The target is a thioesterase domain-containing protein from Desulfovibrio, or possibly one domain of it. The binder is a nanobody that sits against a set of the target's beta strands and an adjoining loop.

Target sequence: MNDYLTAVMRDTQDVNPVLNHLGIRVEQAENGTARLRLDASEHVAQGAGMTAGGIIATLLDEAMAHAVLSALNGHTRTATIDMHVQYLSGVRPGTVLHAEAQVVKNGSSIAFVRAQATTPQGKVAATATASFFLS

Starting nanobody: QVQLVESGGGLVQAGGSLRLSCAASGYGIDRYNFGWFRQAPGKEREGVAAMSSSGRITLYADSVKGRFTISRDKGKNTVYLQMDSLKPEDTATYYCAAWTLSDDPGSKVQWGQGTQVTVSS

Structure prediction before any mutation:
């Protein structure tokens, strides 16, 4: 287990400030997969009262990054090269989103990853794919 | 999809420079992310540089950072790797690769055939 991944999954963590700021927790990260939770409070809502699309994109990007970090295989760092997000359903404040990410191909310092964010009812709010550079 | 042909490899003395070219055909290069990879005999292929499809994000392996530069010329539909301050450890076959994101990411990475770079001490 990566030392960062051990630390970030503790009940109280100080190794990833953006997760704390946004109300995101890392629940699981291992074997090229990750599950993150967003408590979609009023503080992440945009002006029309729905959870901001950019916050959902941050949740998906972090989920995919944690999936990559759980399968670094000799590398120590990763960076997003590009990400594509598709928004499928609005998310009201007061609910939880779970993002699940999976590395679908990890080759030669490039990881290809997908993720989706779902509500407790099983509705897919958004999907993403990305490529990551490993260094 | 896109077809890639590398050129510009050769024999060079340590401290020297080479510029590799990756000529693309079939589609415009601004549709693709690009990477340069290398493989020495008996070693696994490793990524050395990457460029996002916009051309705005460039990333480098630590071993080449500051010495290698990825760039492109849309008019020539070509991606480059400028390699300066070459070391014998840079000896490898160099490959370019192109990909886009899809609902099945990583399934359609296009590779060139490779060009040999040999750095003598």
């Amino acid at each position: 287990m990566n030392d960062y991944l051990t630390a970030v999954m503790r009940d109280t963590q100080d190794v990833n400030p953006v997760l704390n700021h946004l109300g995101i927790r890392v629940e699981q990260a291992e074997n090229g997969t990750a599950r993150l939770r967003l408590d979609a409070s009023e503080h992440v809502a945009q002006g029309a009262g729905m959870t901001a699309g950019g916050i959902i994109a941050t949740l998906l990007d972090e989920a995919m990054a944690h999936a990559v970090l759980s399968a670094l295989n000799g590398h120590t760092r990763t960076a997003t090269i590009d990400m594509h997000v598709q928004y499928l359903s609005g998310v009201r404040p007061g609910t939880v989103l779970h993002a699940e990410a999976q590395v679908v191909k990890n080759g030669s310092s490039i990881a290809f990853v997908r993720a989706q964010a779902t509500t407790p009812q099983g509705k897919v709010a958004a999907t993403a794919t990305a490529s990551f550079f490993l260094s | 999809q896109v077809q890639l042909v590398e050129s510009g490899g050769g024999l060079v003395q340590a401290g020297g420079s080479l510029r590799l070219s990756c000529a693309a055909s079939g589609y415009g290069i601004d549709r693709y992310n690009f990477g340069w990879f290398r493989q020495a005999p008996g070693k696994e292929r490793e990524g050395v540089a990457a460029m996002s499809s916009s051309g705005r994000i460039t990333l480098y392996a630590d071993s080449v950072k500051g010495r290698f530069t990825i760039s492109r010329d849309k008019g020539k539909n070509t991606v480059y790797l400028q390699m300066d301050s070459l070391k014998p450890e840079d000896t490898a076959t160099y490959y370019c690769a192109a990909w886009t994101l899809s609902d099945d990411p990583g399934s359609k990475v296009q590779w060139g055939q490779g060009t040999q770079v040999t750095v003598s001490s």

All structures and changes in binding described here come from computation, not experiment. Residues are numbered sequentially along each chain, with no antibody scheme, and belong to the binder unless marked as the target's.

The site has a hydrophobic patch formed by target A79, I81, I110, F112 and F133, along with target D82 and the loop of target G107 to S109. At the start, W99 in CDR3 and A50 and L59 in CDR2 cover the patch, N33 in CDR1 hydrogen-bonds to target D82, and framework residues meet the loop.

## Variant 1: P105S and G106E

The CDR3 mutations P105S and G106E are predicted to leave binding about the same. Serine gives up proline's packing against target V104, F112 and T129. Glutamate loses glycine's backbone hydrogen bond to target K105 and only grazes target N106 and F112. New contacts, D62 against target R77 and L101 against target H84, may compensate. The starting design stays.

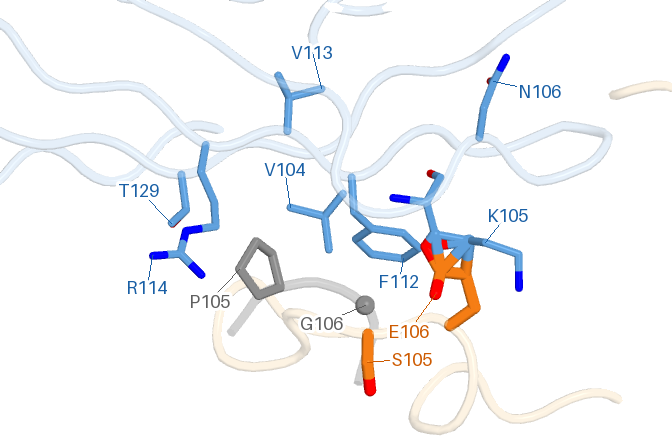
P105S and G106E near target V104, K105 and F112, with old side chains in gray, new ones in orange and target residues in blue. Dashes in these pictures mark polar contacts in a single prediction; the discussion ignores those that don't recur across predictions.

## Variant 2: I57R and V109F

Together, I57R and V109F are predicted to strengthen binding. In CDR2, arginine hydrogen-bonds to the backbone of target T80, where isoleucine had no lasting contact. In CDR3, phenylalanine meets target F112 as valine did, perhaps with a better fit between aromatic rings. S52 and L59 also gain packing against target I81. Both mutations carry forward.

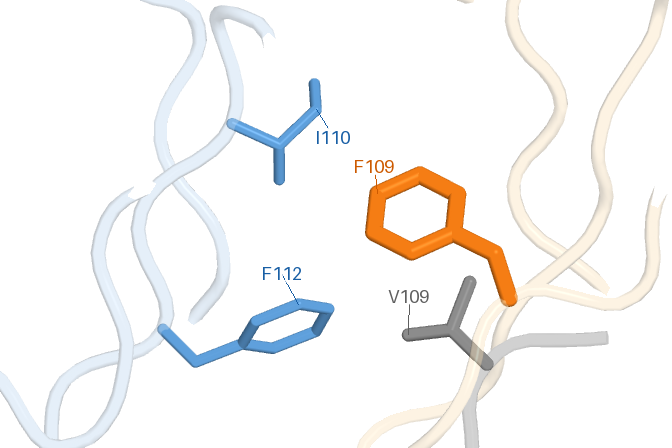
V109F beside target I110 and F112.

## Variant 3: A50Y and R57L

A50Y with R57L is predicted to weaken binding greatly and is dropped. In the best design so far, A50 lies against target I81 and F133, and R57 bonds to target T80. The variant cannot be placed reliably, so its contacts are unknown, but tyrosine may be too bulky for alanine's space.

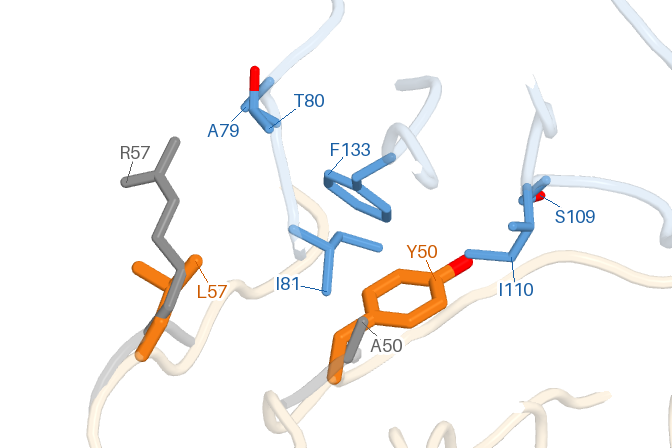
A50Y and R57L with target T80, I81 and F133.

## Variant 4: N33H and R57F

Combining N33H and R57F gives far weaker predicted binding, and neither is kept. The mutations replace an asparagine resting on target I81 and D82 and the arginine bonded to target T80. No dependable model of the complex emerges to show which matters more.

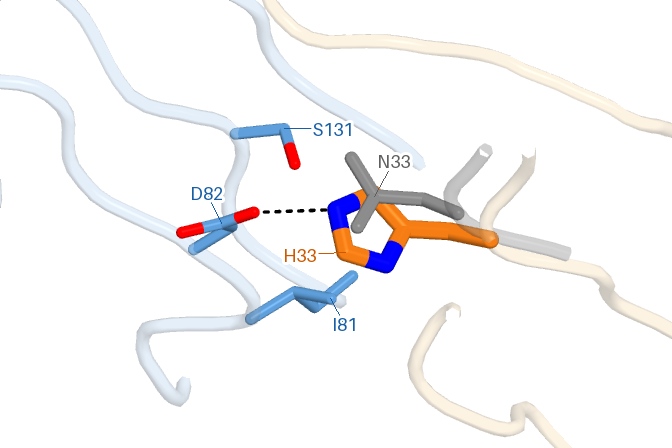
N33H near target I81, D82 and S131.

## Variant 5: S52Y and L101N

S52Y and L101N are predicted to weaken binding sharply and are discarded. Beforehand, S52 touches target I81, while L101 in CDR3 lies across target D82, M83, A130 and S131. The new arrangement is uncertain. Tyrosine could crowd the interface, and polar asparagine could be a poor substitute for leucine's nonpolar surface.

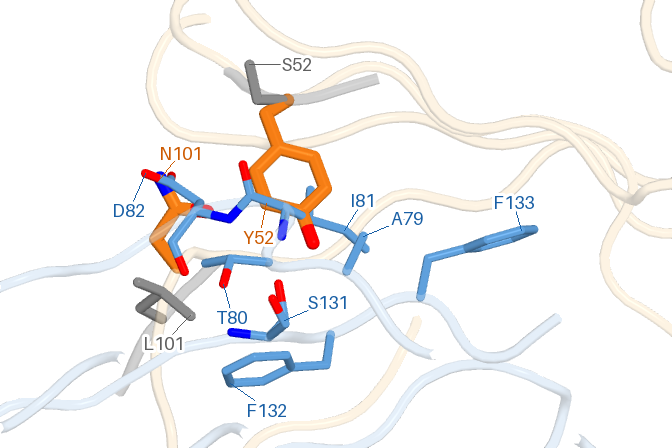
S52Y and L101N, laid onto the earlier design's pose, near target I81, D82 and S131.

## Variant 6: N33R and W99T

With N33R and W99T, predicted binding is much weaker, so the best design so far stands. The variant has no reliable placement. W99 normally spans target I81, I110 and F112 and hydrogen-bonds to target S131, a reach that threonine probably cannot match. Arginine might pair with target D82, but it needs more room than asparagine.

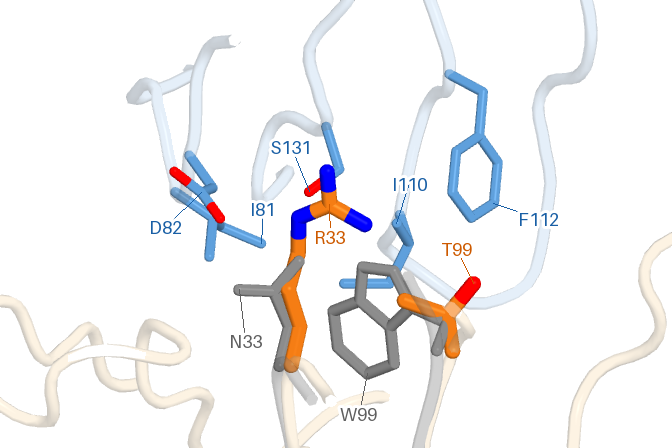
N33R and W99T, laid onto the earlier design's pose, with target I81, D82, I110, F112 and S131.

## Variant 7: S52A and F109S

The pair S52A and F109S is predicted to weaken binding and is not retained. Alanine preserves the contact with target I81, whereas S109 no longer holds against target F112. Framework F37 also shifts from target S108 to target S109. Lost aromatic packing is the likelier cause, although neither mutation is tested alone.

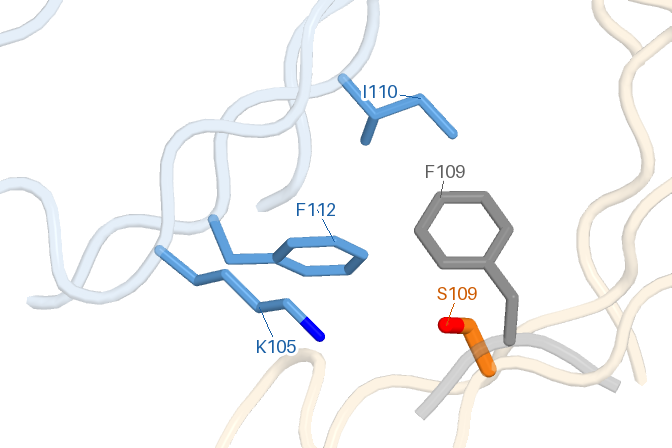
F109S near target K105, I110 and F112.

## Variant 8: N33W and S53D

Predicted binding weakens greatly with N33W and S53D, and both are dropped. N33 and S53 each meet target D82 beforehand, the serine through a hydrogen bond. The new contacts are unresolved, but aspartate could repel that carboxylate, and tryptophan may not fit beside it.

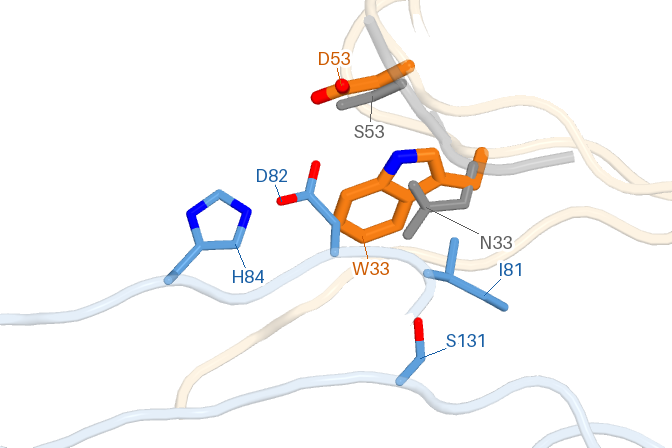
N33W and S53D around target I81, D82 and H84.

## Variant 9: R57S and L59M

R57S and L59M make little difference to predicted binding and are not carried forward. Serine loses the bond to the backbone of target T80. Methionine keeps leucine's contacts with target I81 and F133, though not with target A79. This suggests that the arginine's bond is dispensable, unless methionine makes up for it.

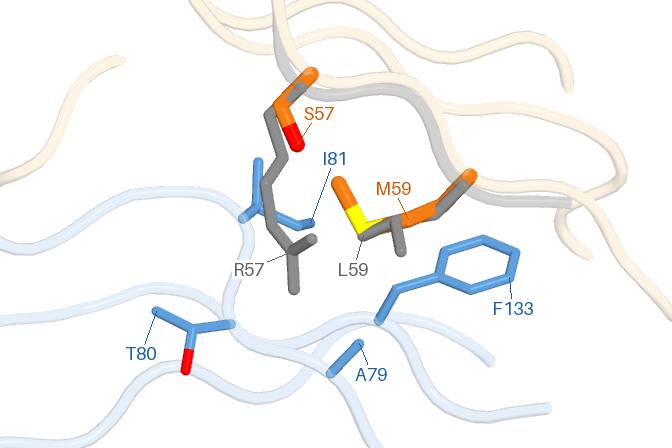
R57S and L59M beside target A79, T80, I81 and F133.

## Variant 10: A50S and P105W

Introducing A50S and P105W is predicted to weaken binding, so neither stays. Tryptophan trades proline's contact with target V104 for target F112, T129, A130 and S131. Serine still touches target F133, but both it and N33 lose target I81. The broader CDR3 contact apparently does not pay for the disturbance around that isoleucine.

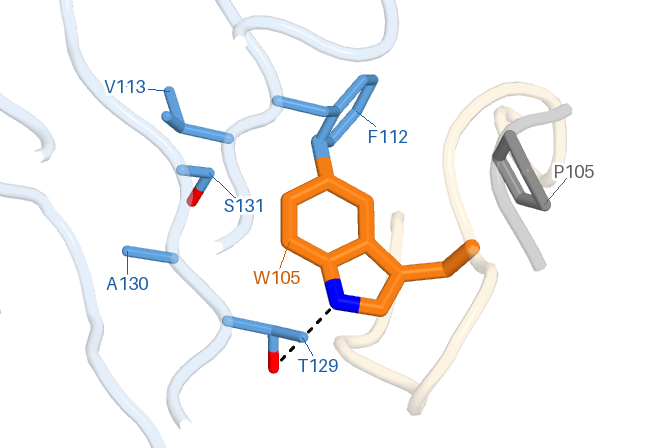
P105W near target F112, T129, A130 and S131, with the old binder laid onto the new pose.

## Variant 11: N33Y and R57L

N33Y plus R57L is predicted to weaken binding severely and is set aside. Tyrosine touches target D82 but loses target I81, as do S52 and W99. Leucine reaches target I81 while giving up the bond to target T80. One reading is that the larger residue at position 33 pushes its neighbours off the patch.

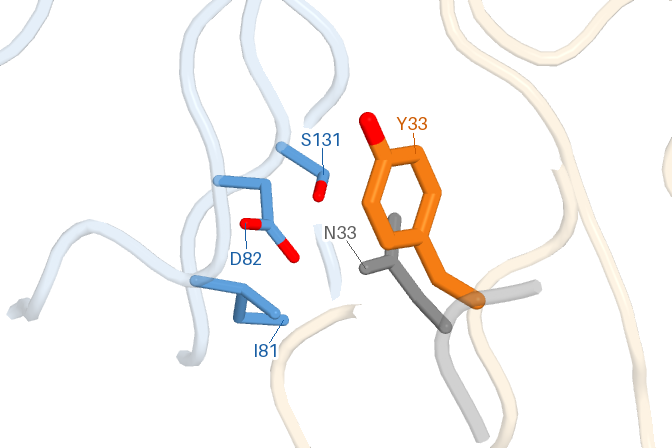
N33Y with target I81, D82 and S131.

## Variant 12: R57M and P105A

Predicted binding is essentially unchanged by R57M and P105A, and the best design so far remains. Methionine only brushes target T80, without the hydrogen bond, and alanine makes faint contact with target V104 and F112. S52 and L59 lose packing against target I81, and W99 against target S131. The contacts do not explain why these losses cost so little.

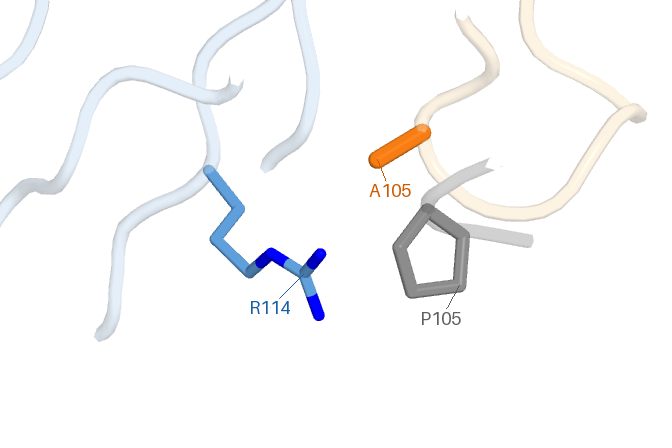
P105A and target R114, with the old binder laid onto the new pose.

## Variant 13: R57I and W99M

R57I and W99M are predicted to weaken binding by a wide margin and are rejected. The complex is too uncertain to read contacts from. Since variants 9 and 12 tolerate losing R57, suspicion falls on W99M: methionine is hydrophobic, but lacks tryptophan's broad ring and the ring NH that can donate a hydrogen bond.

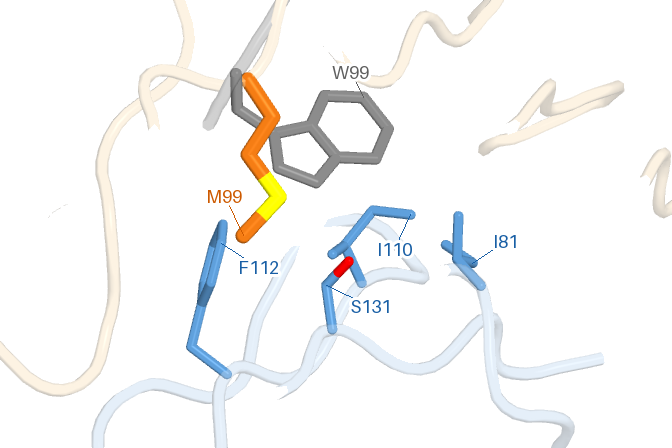
W99M, laid onto the earlier design's pose, among target I81, I110, F112 and S131.

## Variant 14: P105S and G106E

P105S and G106E, now made alongside R57 and F109, are predicted to strengthen binding. Where glycine had no stable contact, glutamate settles against target G107, S108 and I110. It hydrogen-bonds to the backbone of target S108, S109 and I110 and to the side chain of target S108. A carboxylate suits such a loop because it can accept bonds from successive backbone NH groups. S105 rests on target K105, whereas proline met target V104.

Both mutations carry forward. The same pair is neutral in variant 1, so its effect appears to depend on the surrounding design.

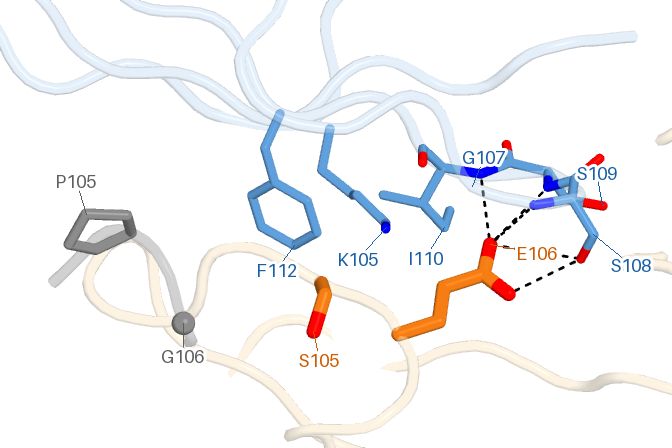
P105S and G106E at target K105 and G107 to I110, with the old binder laid onto the new pose.

## Variant 15: R57S and E106H

Binding is predicted to weaken with R57S and E106H, which are not kept. Histidine loses glutamate's bonds to the target loop and merely skims target V104. Serine loses target T80, and S53 its bond to target D82. R57S is tolerated in variant 9, so losing the glutamate is the more probable cause.

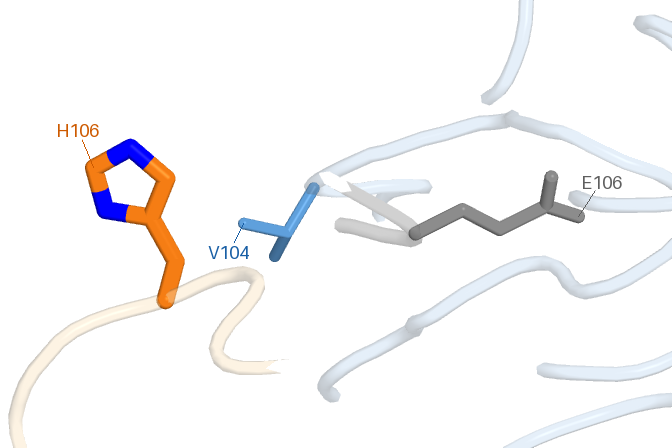
E106H and target V104, with the old binder laid onto the new pose.

## Variant 16: S53K and L59F

The CDR2 mutations S53K and L59F are predicted to strengthen binding. Phenylalanine keeps leucine's contacts with target A79, I81 and F133 and extends to target T80. Lysine has no steady partner and gives up serine's hydrogen bond to target D82, but N33 now bonds to that residue. Fuller coverage of the patch may explain the gain, though the mutations are not separated. This becomes the best design so far.

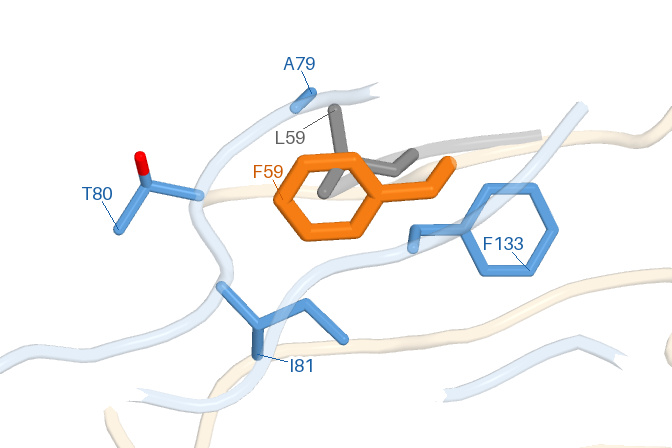
L59F against target A79, T80, I81 and F133.

## Variant 17: N33Y and D104W

N33Y with D104W is predicted to weaken binding greatly and is discarded. Position 104 hardly meets the target with either side chain. Tyrosine retains contact with target I81 and the bond to target D82, but W99 loses target I81 and its bond to target S131, and F37 loses target I110. As in variant 11, bulk at position 33 may unseat W99.

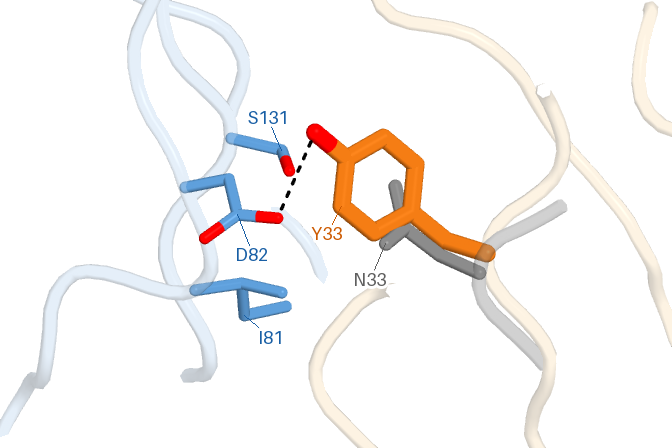
N33Y beside target I81, D82 and S131.

## The final design

The best design overall is variant 16, which carries S53K, I57R, L59F, P105S, G106E and V109F. It is predicted to bind far more strongly than the starting nanobody, and its interface is modelled with confidence.

Final sequence: QVQLVESGGGLVQAGGSLRLSCAASGYGIDRYNFGWFRQAPGKEREGVAAMSKSGRRTFYADSVKGRFTISRDKGKNTVYLQMDSLKPEDTATYYCAAWTLSDDSESKFQWGQGTQVTVSS

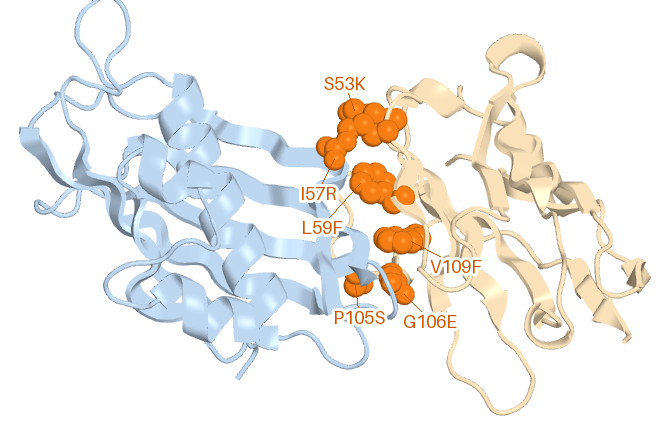
The final complex, with the target in pale blue, the binder in pale orange and side chains that differ from the start as orange spheres.

## What this target wants

The predictions favor aromatic side chains over the hydrophobic patch: W99 on target I81, I110 and F112 with a hydrogen bond to target S131, F59 on target A79 to I81 and F133, and F109 on target I110 and F112. A small A50 and a nonpolar L101 complete the packing.

For the polar parts of the site, they favor glutamate at position 106, bonded to the backbone of target S108 to I110, and a compact asparagine at position 33 beside target D82. The framework contributes backbone bonds from R45 and G47 to the target loop and a salt bridge from D62 to target R77. Position 57 looks more forgiving.

The predictions argue against larger residues at position 33, replacing W99 or A50, shrinking F109 and removing the carboxylate of E106. Bulk at position 52, an acid at 53 and a polar residue at 101 are also suspect. All mutations come in pairs, so each of these single-position preferences is an inference.